# Designing a nanobody for a greasy patch ringed with charge

The target is a PRC-barrel domain protein from an unclassified *Jatrophihabitans*, and the binder is a nanobody. The site poses a mixed problem: nonpolar side chains form a patch that wants to be covered, while acidic and basic residues around it need suitable partners. A good binder must fill the first without mishandling the second.

Every structure and every binding effect described here is a computed prediction, not a measurement. Both chains are numbered sequentially from the first residue shown, not by an antibody scheme.

Target sequence: MDAADLTCELIGRDVLDAAGQRLGRVDSLYRDFDTPDLAFAAVAMIRRGWRRLVFVPLAGATLGEASVMLRCGALLARRAPQVRPGCGLPVEREADLYRHYDIAYRPRERGAARLLTVGQGKHRR

Starting nanobody: QVQLVESGGGLVQAGGSLRLSCAASGSSFRILQMGWYRQAPGKQRELVAAIIIGVSPSYADSVKGRFTLSRDNAKNTVYLQMNSLKPEDTAVYYCNVYSRRSYWGQGTQVTVSS

A model of the two together, with the target as the first chain:
């Protein structure tokens, strides 16, 4: 299985929390610098009338027929760091993201990003 | 079409171990997720462990630390190592494979005696 196949299957899927509550759709996918595995998805949702991308962990996620079910709950996900569409997560916000989900974080030297984009949809046209 | 071959179930005393395996085969398919669900009499089917290829595995809280999911991508095979088995683990265990849609095994009985 190559990364392009997984990316094609995940981008645009509905995202559900651990209890089946819908959060939004997968906009983009990220891996941690130290692993080839996907670590986070940016989930497109509406927050207070505005479109936002909310970062959620993919560890422990499962695929449903037309969805991705997360291990975390919707309340935790909705309080996670968010960015406007078209923006990546700024490097200085990475530590807050990892801490929010209780994931160990090691900053890279010279302010380099630890989260690397693996895929983002060309679906926005 | 995907064919699933499950094996490894059986009867074991509490505290014992079993290893389930599920091999997926077929033509023109790509596996995105593999895993195991279980169903005890009178209960709904529940996730035991599953893995999206390229993502860390998911485990039910009741089996964390006792069960380990592993896979052999070359053989399209997923394994469930079940240690420290308890009578409440008694159920029919179903292999589940996702490749554009879900495919399910016939199920294998695991019985844990006290």
């Amino acid at each position: 299985m190559d990364a392009a196949d997984l990316t094609c299957e995940l981008i645009g899927r509905d995202v559900l929390d651990a209890a089946g509550q819908r959060l939004g759709r997968v906009d983009s996918l990220y891996r941690d610098f130290d692993t080839p595995d996907l670590a986070f998805a940016a989930v497109a949702m509406i927050r207070r009338g505005w479109r936002r991308l909310v970062f959620v962990p993919l560890a422990g996620a499962t695929l449903g027929e037309a969805s991705v079910m997360l291990r975390c709950g919707a309340l935790l996900a909705r309080r996670a760091p968010q960015v406007r569409p078209g923006c990546g997560l700024p490097v200085e916000r990475e530590a807050d993201l990892y801490r929010h989900y209780d994931i160990a974080y090691r900053p890279r030297e010279r302010g380099a990003a630890r989260l690397l984009t693996v895929g983002q949809g060309k679906h926005r046209r | 079409q995907v064919q699933l071959v499950e094996s490894g179930g059986g009867l074991v005393q509490a505290g014992g171990s079993l290893r389930l395996s599920c091999a997926a085969s077929g033509s023109s398919f790509r596996i995105l997720q593999m895993g195991w669900y279980r169903q005890a009499p009178g209960k709904q089917r529940e996730l035991v462990a599953a893995i999206i290829i390229g993502v860390s595995p998911s485990y039910a809280d009741s089996v964390k630390g006792r069960f380990t999911l592993s896979r052999d991508n070359a053989k399209n095979t997923v394994y469930l190592q079940m240690n420290s088995l308890k009578p409440e683990d008694t159920a029919v265990y179903y292999c589940n494979v996702y490749s554009r849609r879900s495919y399910w095994g016939q199920g294998t009985q695991v019985t844990v005696s006290s």

In the starting model, the binder's I52 and V55 (both CDR2) cover the target's A61, T62, L63 and L58. L32 and Q33 in CDR1 also meet L63, and Q33's side chain hydrogen-bonds to its backbone. At the charged edge, the binder's R30 pairs with the target's D5, and D61 pairs with R71. Each mutant below is compared with the running best at that point.

## S58R

This change is predicted to be neutral, so the running best stays as it is. S58, in CDR2, hydrogen-bonds through its side chain to the backbone of the target's G60. R58 loses that bond but lies against G60, T62 and R71, while neighboring Y59 loses its backbone hydrogen bond to R71. The wider contact and the lost hydrogen bonds probably offset each other.

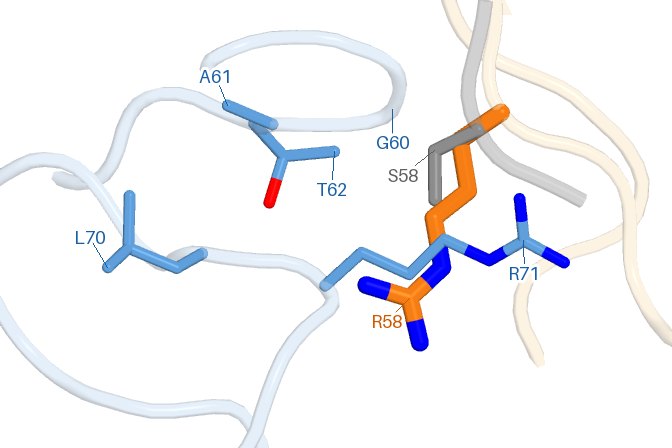
Close-up of S58R, with the old side chain in gray, the new one in orange and the target's G60, A61, T62, L70 and R71 in blue. The close-ups each come from a single predicted structure, whose polar contacts are dashed; some don't hold up in repeat predictions, and the text doesn't count them.

## I52R

Predicted binding is strongly reduced, and the change is dropped. I52 sits in the middle of CDR2, against the target's A61, T62 and L63. With arginine there, the model no longer settles on a reliable placement. A likely reason is that a long, charged side chain suits this largely nonpolar surface poorly.

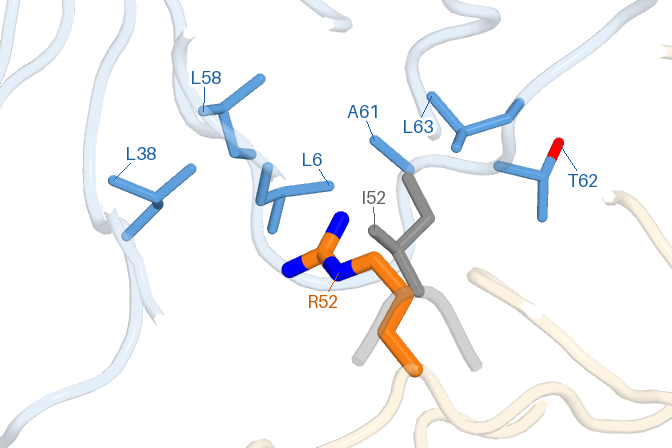
Close-up of I52R beside the target's L6, L38, L58, A61, T62 and L63.

## Q33N

This CDR1 mutant underperforms the running best in silico by a wide margin and is not kept. Q33 touches T62 and L63 and hydrogen-bonds through its side chain to L63's backbone. Asparagine carries the same amide group on a shorter side chain, yet its position cannot be modeled with confidence. The missing length may put that hydrogen bond out of reach.

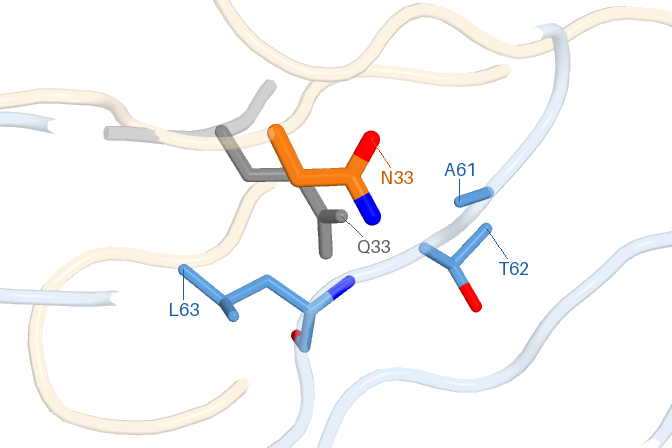
Close-up of Q33N beside the target's A61, T62 and L63.

## L32I

Predicted binding is essentially unchanged, and the running best stands. L32, in CDR1, rests on the target's M1, E9 and L63, and I32 meets the same three residues. Elsewhere, Y98 loses a side-chain hydrogen bond to E65's backbone. The two side chains are equally large and equally nonpolar, which probably explains why the swap matters so little.

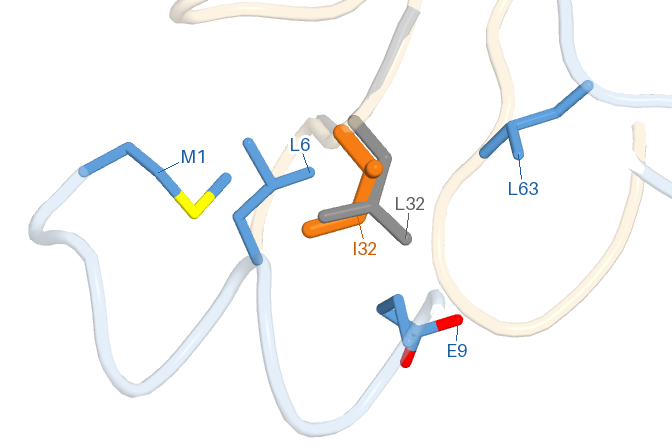
Close-up of L32I beside the target's M1, L6, E9 and L63.

## G54L

This CDR2 change is also predicted to be neutral and is not carried forward. G54 has no side chain to offer, but its backbone hydrogen-bonds with that of the target's L38. L54 keeps this bond and adds contact with A3, while I52 and I53 both reach L6. More nonpolar contact would ordinarily be expected to help, and the contacts do not show why it brings no gain.

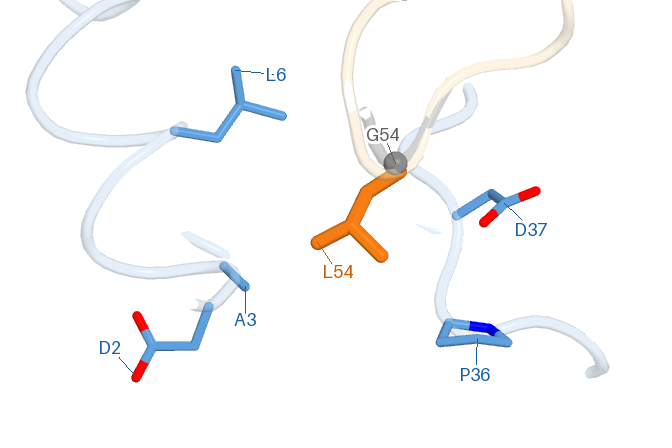
Close-up of G54L beside the target's D2, A3, L6, P36 and D37.

## V55P

The mutant is predicted to be deleterious, and the running best is retained. V55, in CDR2, lies against the target's L58; the modeled position of P55 is too uncertain to interpret. Both residues are nonpolar, so polarity is not the issue. Proline's ring stiffens the backbone, which may not suit this loop, but the contacts cannot confirm that.

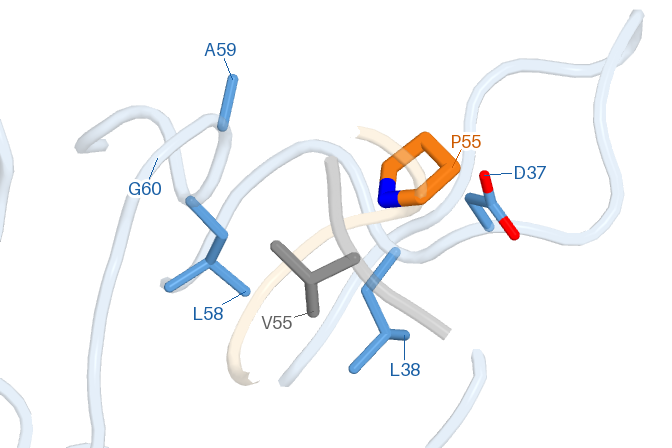
Close-up of V55P, with the mutant laid onto the earlier design's pose, beside the target's D37, L38, L58, A59 and G60.

## I52L + S56N

This pair outperforms the starting design in silico, and both changes carry forward in a new running best. L52 touches L6 and L63, where I52 had met A61, T62 and L63. N56, also in CDR2, keeps what S56 had: contact with A59 and a backbone-to-backbone hydrogen bond with G60. Y98 now reaches E9, but R30 loses D5, and L32 and I53 both lose M1. This mixed tally does not clearly explain the gain, and the two changes cannot be credited separately.

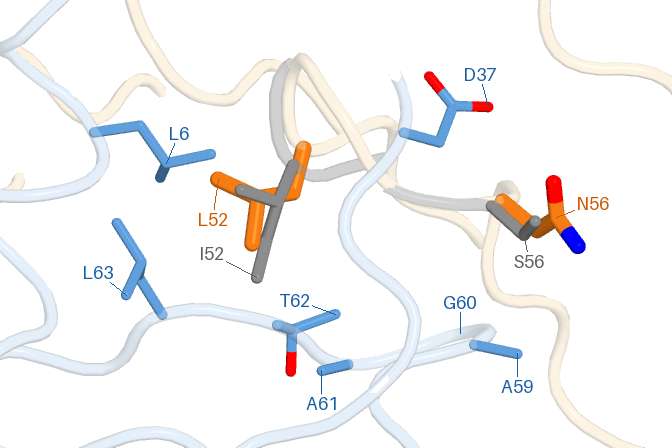
Close-up of I52L and S56N beside the target's L6, D37, A59, G60, A61, T62 and L63.

## L52N

Predicted binding is strongly reduced, so L52 stays. Its contacts with the target's L6 and L63 give way to an asparagine that the model cannot place reliably. Asparagine is close to leucine in size but polar, so the likely fault is polarity, as it may also have been for arginine here.

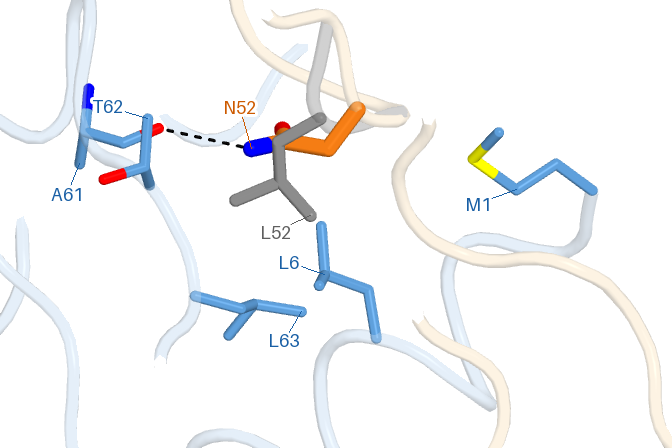
Close-up of L52N beside the target's M1, L6, A61, T62 and L63.

## S58D + S102K

Together these changes are predicted to be strongly deleterious, and neither is kept. S58 bonds to G60's backbone, while S102, in CDR3, uses its own backbone to hydrogen-bond to E65. Neither new side chain has a dependable modeled position. On paper, D58 near R71 and K102 near E65 would pair opposite charges, so simple charge matching does not explain the loss. Nor can the blame be divided between them.

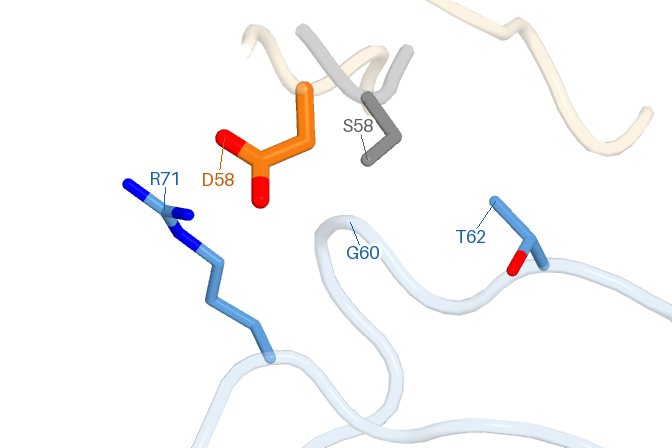
Close-up of S58D beside the target's G60, T62 and R71.

## L52V + V55K

This CDR2 pair underperforms the running best in silico and is set aside. V52 meets A61 and T62 but no longer L6 or L63. K55 only grazes D37, whereas V55 had lightly touched D37, L38, L58 and A61. G54 loses its backbone bond with L38, and N56 loses both its contact with A59 and its bond with G60. A smaller side chain at 52 and a charged one at 55 may both hurt, but the pair does not separate them.

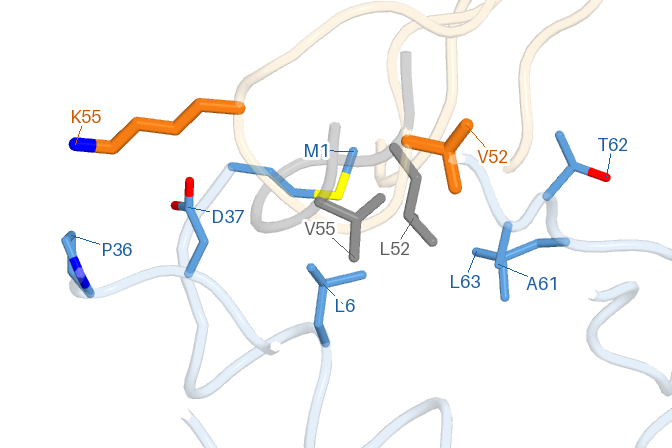
Close-up of L52V and V55K beside the target's M1, L6, P36, D37, A61, T62 and L63.

## R100S

The mutant is predicted to be deleterious, and R100 remains. This CDR3 arginine makes only glancing contact with the target's E9, and S100 makes no lasting contact at all, though R30 gains M1. Losing a positive charge near an acidic residue is a plausible cause, even where the two scarcely meet.

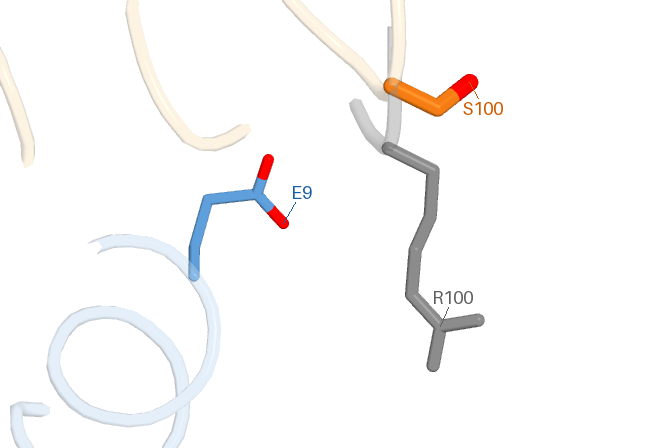
Close-up of R100S beside the target's E9.

## V55I + P57I

Predicted binding is unchanged, and neither CDR2 change is adopted. I55 fits more firmly than V55 did, against L6, L38 and L58, while I57 loses P57's faint contact with G60. L52 gains A61, but N56 gives up its backbone bond with G60. The extra nonpolar contact may be balanced by that lost bond, though the two changes were not tested apart.

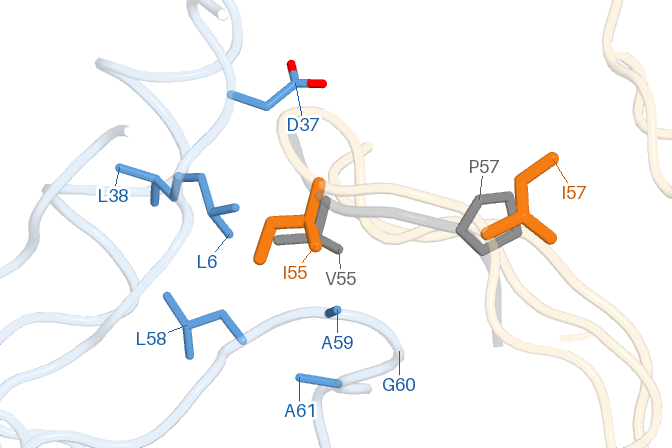
Close-up of V55I and P57I beside the target's L6, D37, L38, L58, A59, G60 and A61.

## Y98E

This change is predicted to be beneficial, and E98 joins the running best. Y98, in CDR3, hydrogen-bonds to the target's E9 and R13 and lies against E9 and L63. E98 keeps only L63. Meanwhile, R30 forms a salt bridge with E9 and touches L6, L52 exchanges L6 for A61, and N56 loses its bond with G60. The new R30–E9 charge pair may be what outweighs tyrosine's lost contacts.

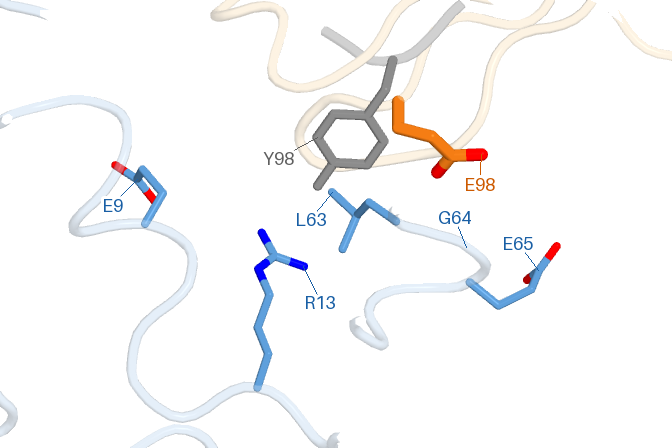
Close-up of Y98E beside the target's E9, R13, L63, G64 and E65.

## G54R

Predicted binding is improved again, and R54 is carried forward. G54 had offered only its backbone bond with L38. R54 keeps it, lies against T7 and L38, and adds a side-chain hydrogen bond to P36's backbone. It also comes near the target's R31, a like charge that should count against it. The added contact and hydrogen bond probably more than compensate.

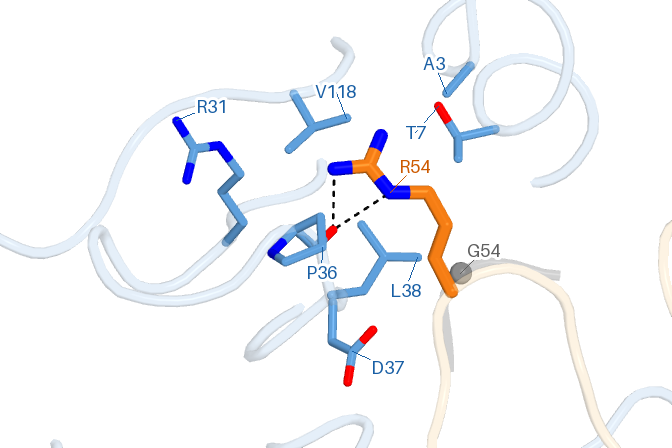
Close-up of G54R beside the target's A3, T7, R31, P36, D37, L38 and V118.

## E98D

The mutant is predicted to be strongly deleterious, so E98 stays. Aspartate has the same negative charge on a shorter side chain, and it merely skims L63, where glutamate makes firm contact. Since the charge is unchanged, length is the likely difference.

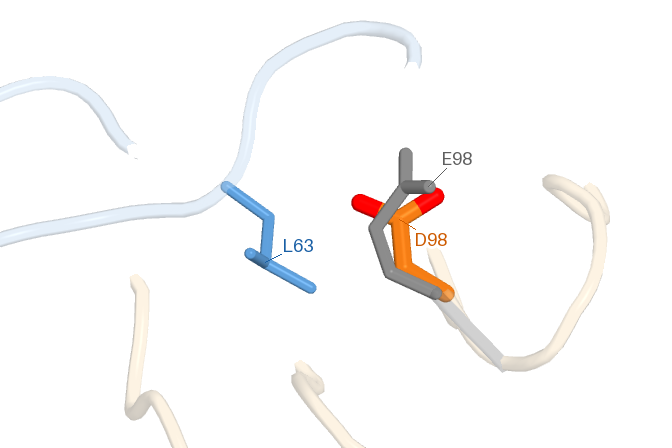
Close-up of E98D beside the target's L63.

## L52H + V55I

This pair falls far below the running best in silico, and neither change is kept. H52 touches only L63, losing the A61 and T62 contacts of L52. I55 keeps A61 but not L38 or G60. Farther away, the R30–E9 salt bridge and S58's hydrogen bond to R71 both disappear. A more polar side chain at 52 is a plausible cause, but the pair does not isolate it.

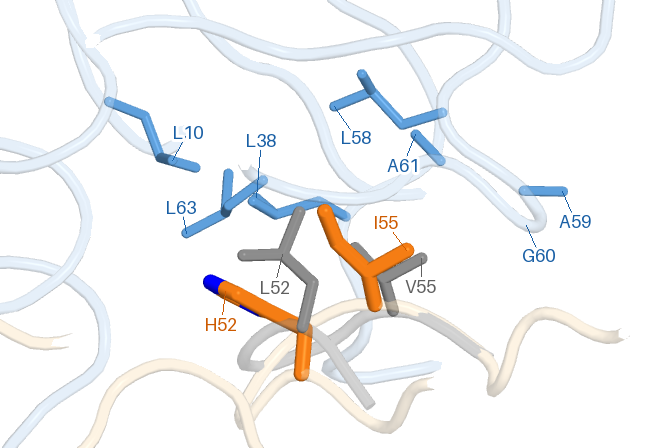
Close-up of L52H and V55I beside the target's L10, L38, L58, A59, G60, A61 and L63.

## R54M

Predicted binding is reduced, and R54 remains. M54 lies against A3, T7 and L38, keeps the backbone bond with L38 and avoids the like charge of R31; I53 also gains A3. What it lacks is arginine's side-chain hydrogen bond to P36's backbone, probably the more important feature.

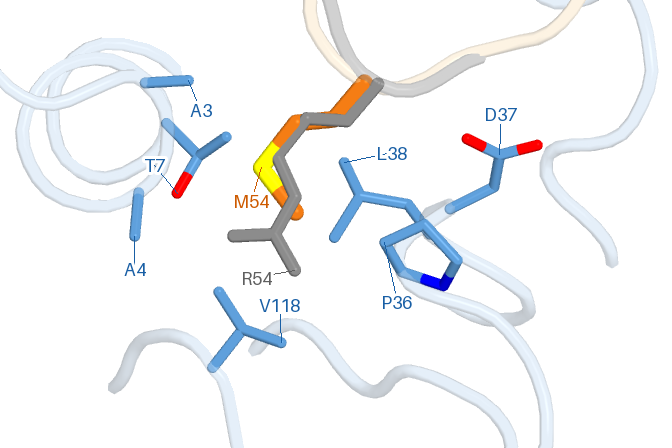
Close-up of R54M beside the target's A3, A4, T7, P36, D37, L38 and V118.

## I53R + E98Q

Together these changes are predicted to be strongly deleterious, and neither is carried forward. I53, in CDR2, covers L6; R53 touches M1 as well. Q98, neutral where E98 is charged, only brushes L63, G64 and E65. R30 gains a salt bridge with D5, but L52 loses A61 and T62. That weakened nonpolar contact may contribute, though the pair leaves each change's share unknown.

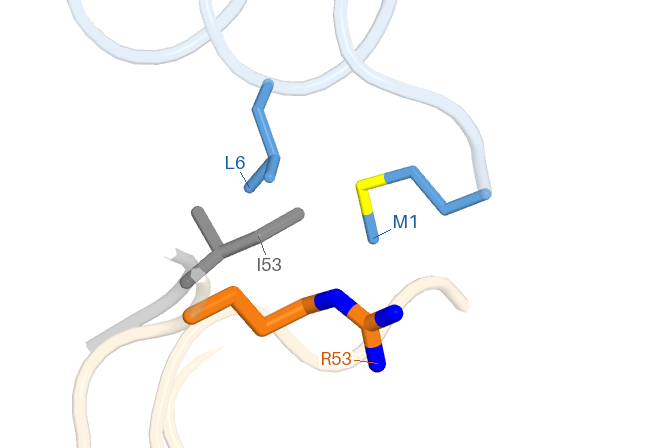
Close-up of I53R beside the target's M1 and L6.

## The best design overall

The best design is the one carrying I52L, S56N, Y98E and G54R. It is predicted to bind far better than the starting nanobody.

Final nanobody: QVQLVESGGGLVQAGGSLRLSCAASGSSFRILQMGWYRQAPGKQRELVAAILIRVNPSYADSVKGRFTLSRDNAKNTVYLQMNSLKPEDTAVYYCNVESRRSYWGQGTQVTVSS

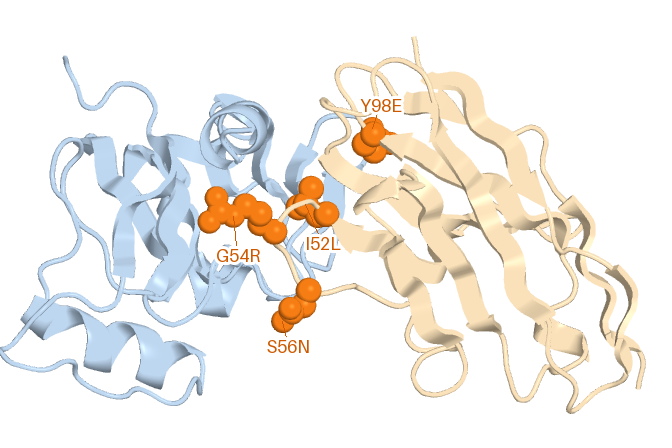
The whole final complex, with the target in pale blue, the binder in pale orange and the side chains that differ from the start as orange spheres.

## What this target wants from a binder

The predictions favor a nonpolar center. Position 52 should carry leucine or isoleucine to cover the area around A61, T62 and L63. Arginine and asparagine each fail badly there alone, and histidine fails in a pair. Position 32 accepts leucine or isoleucine. Position 55 favors valine; proline is worse, and isoleucine and lysine were tried only alongside other changes.

Around that center, length and hydrogen bonding matter. Position 33 needs glutamine, not the shorter asparagine, to hold L63's backbone. Position 54 does best with arginine, which reaches P36's backbone; leucine matched glycine in the earlier background, and methionine trails arginine. At 58, serine is a sound choice, with arginine about equal.

Charge has to be placed with care. In the final model, R30 pairs with E9 and D61 with R71, though neither binder residue was varied. R100 appears worth keeping near E9. At 98, glutamate is favored over tyrosine and, by a wide margin, over aspartate, so a negative charge alone is not enough.

Above all, avoid polar or charged side chains at 52, shortened ones at 33 and 98, and the assumption that more contact always means better predicted binding.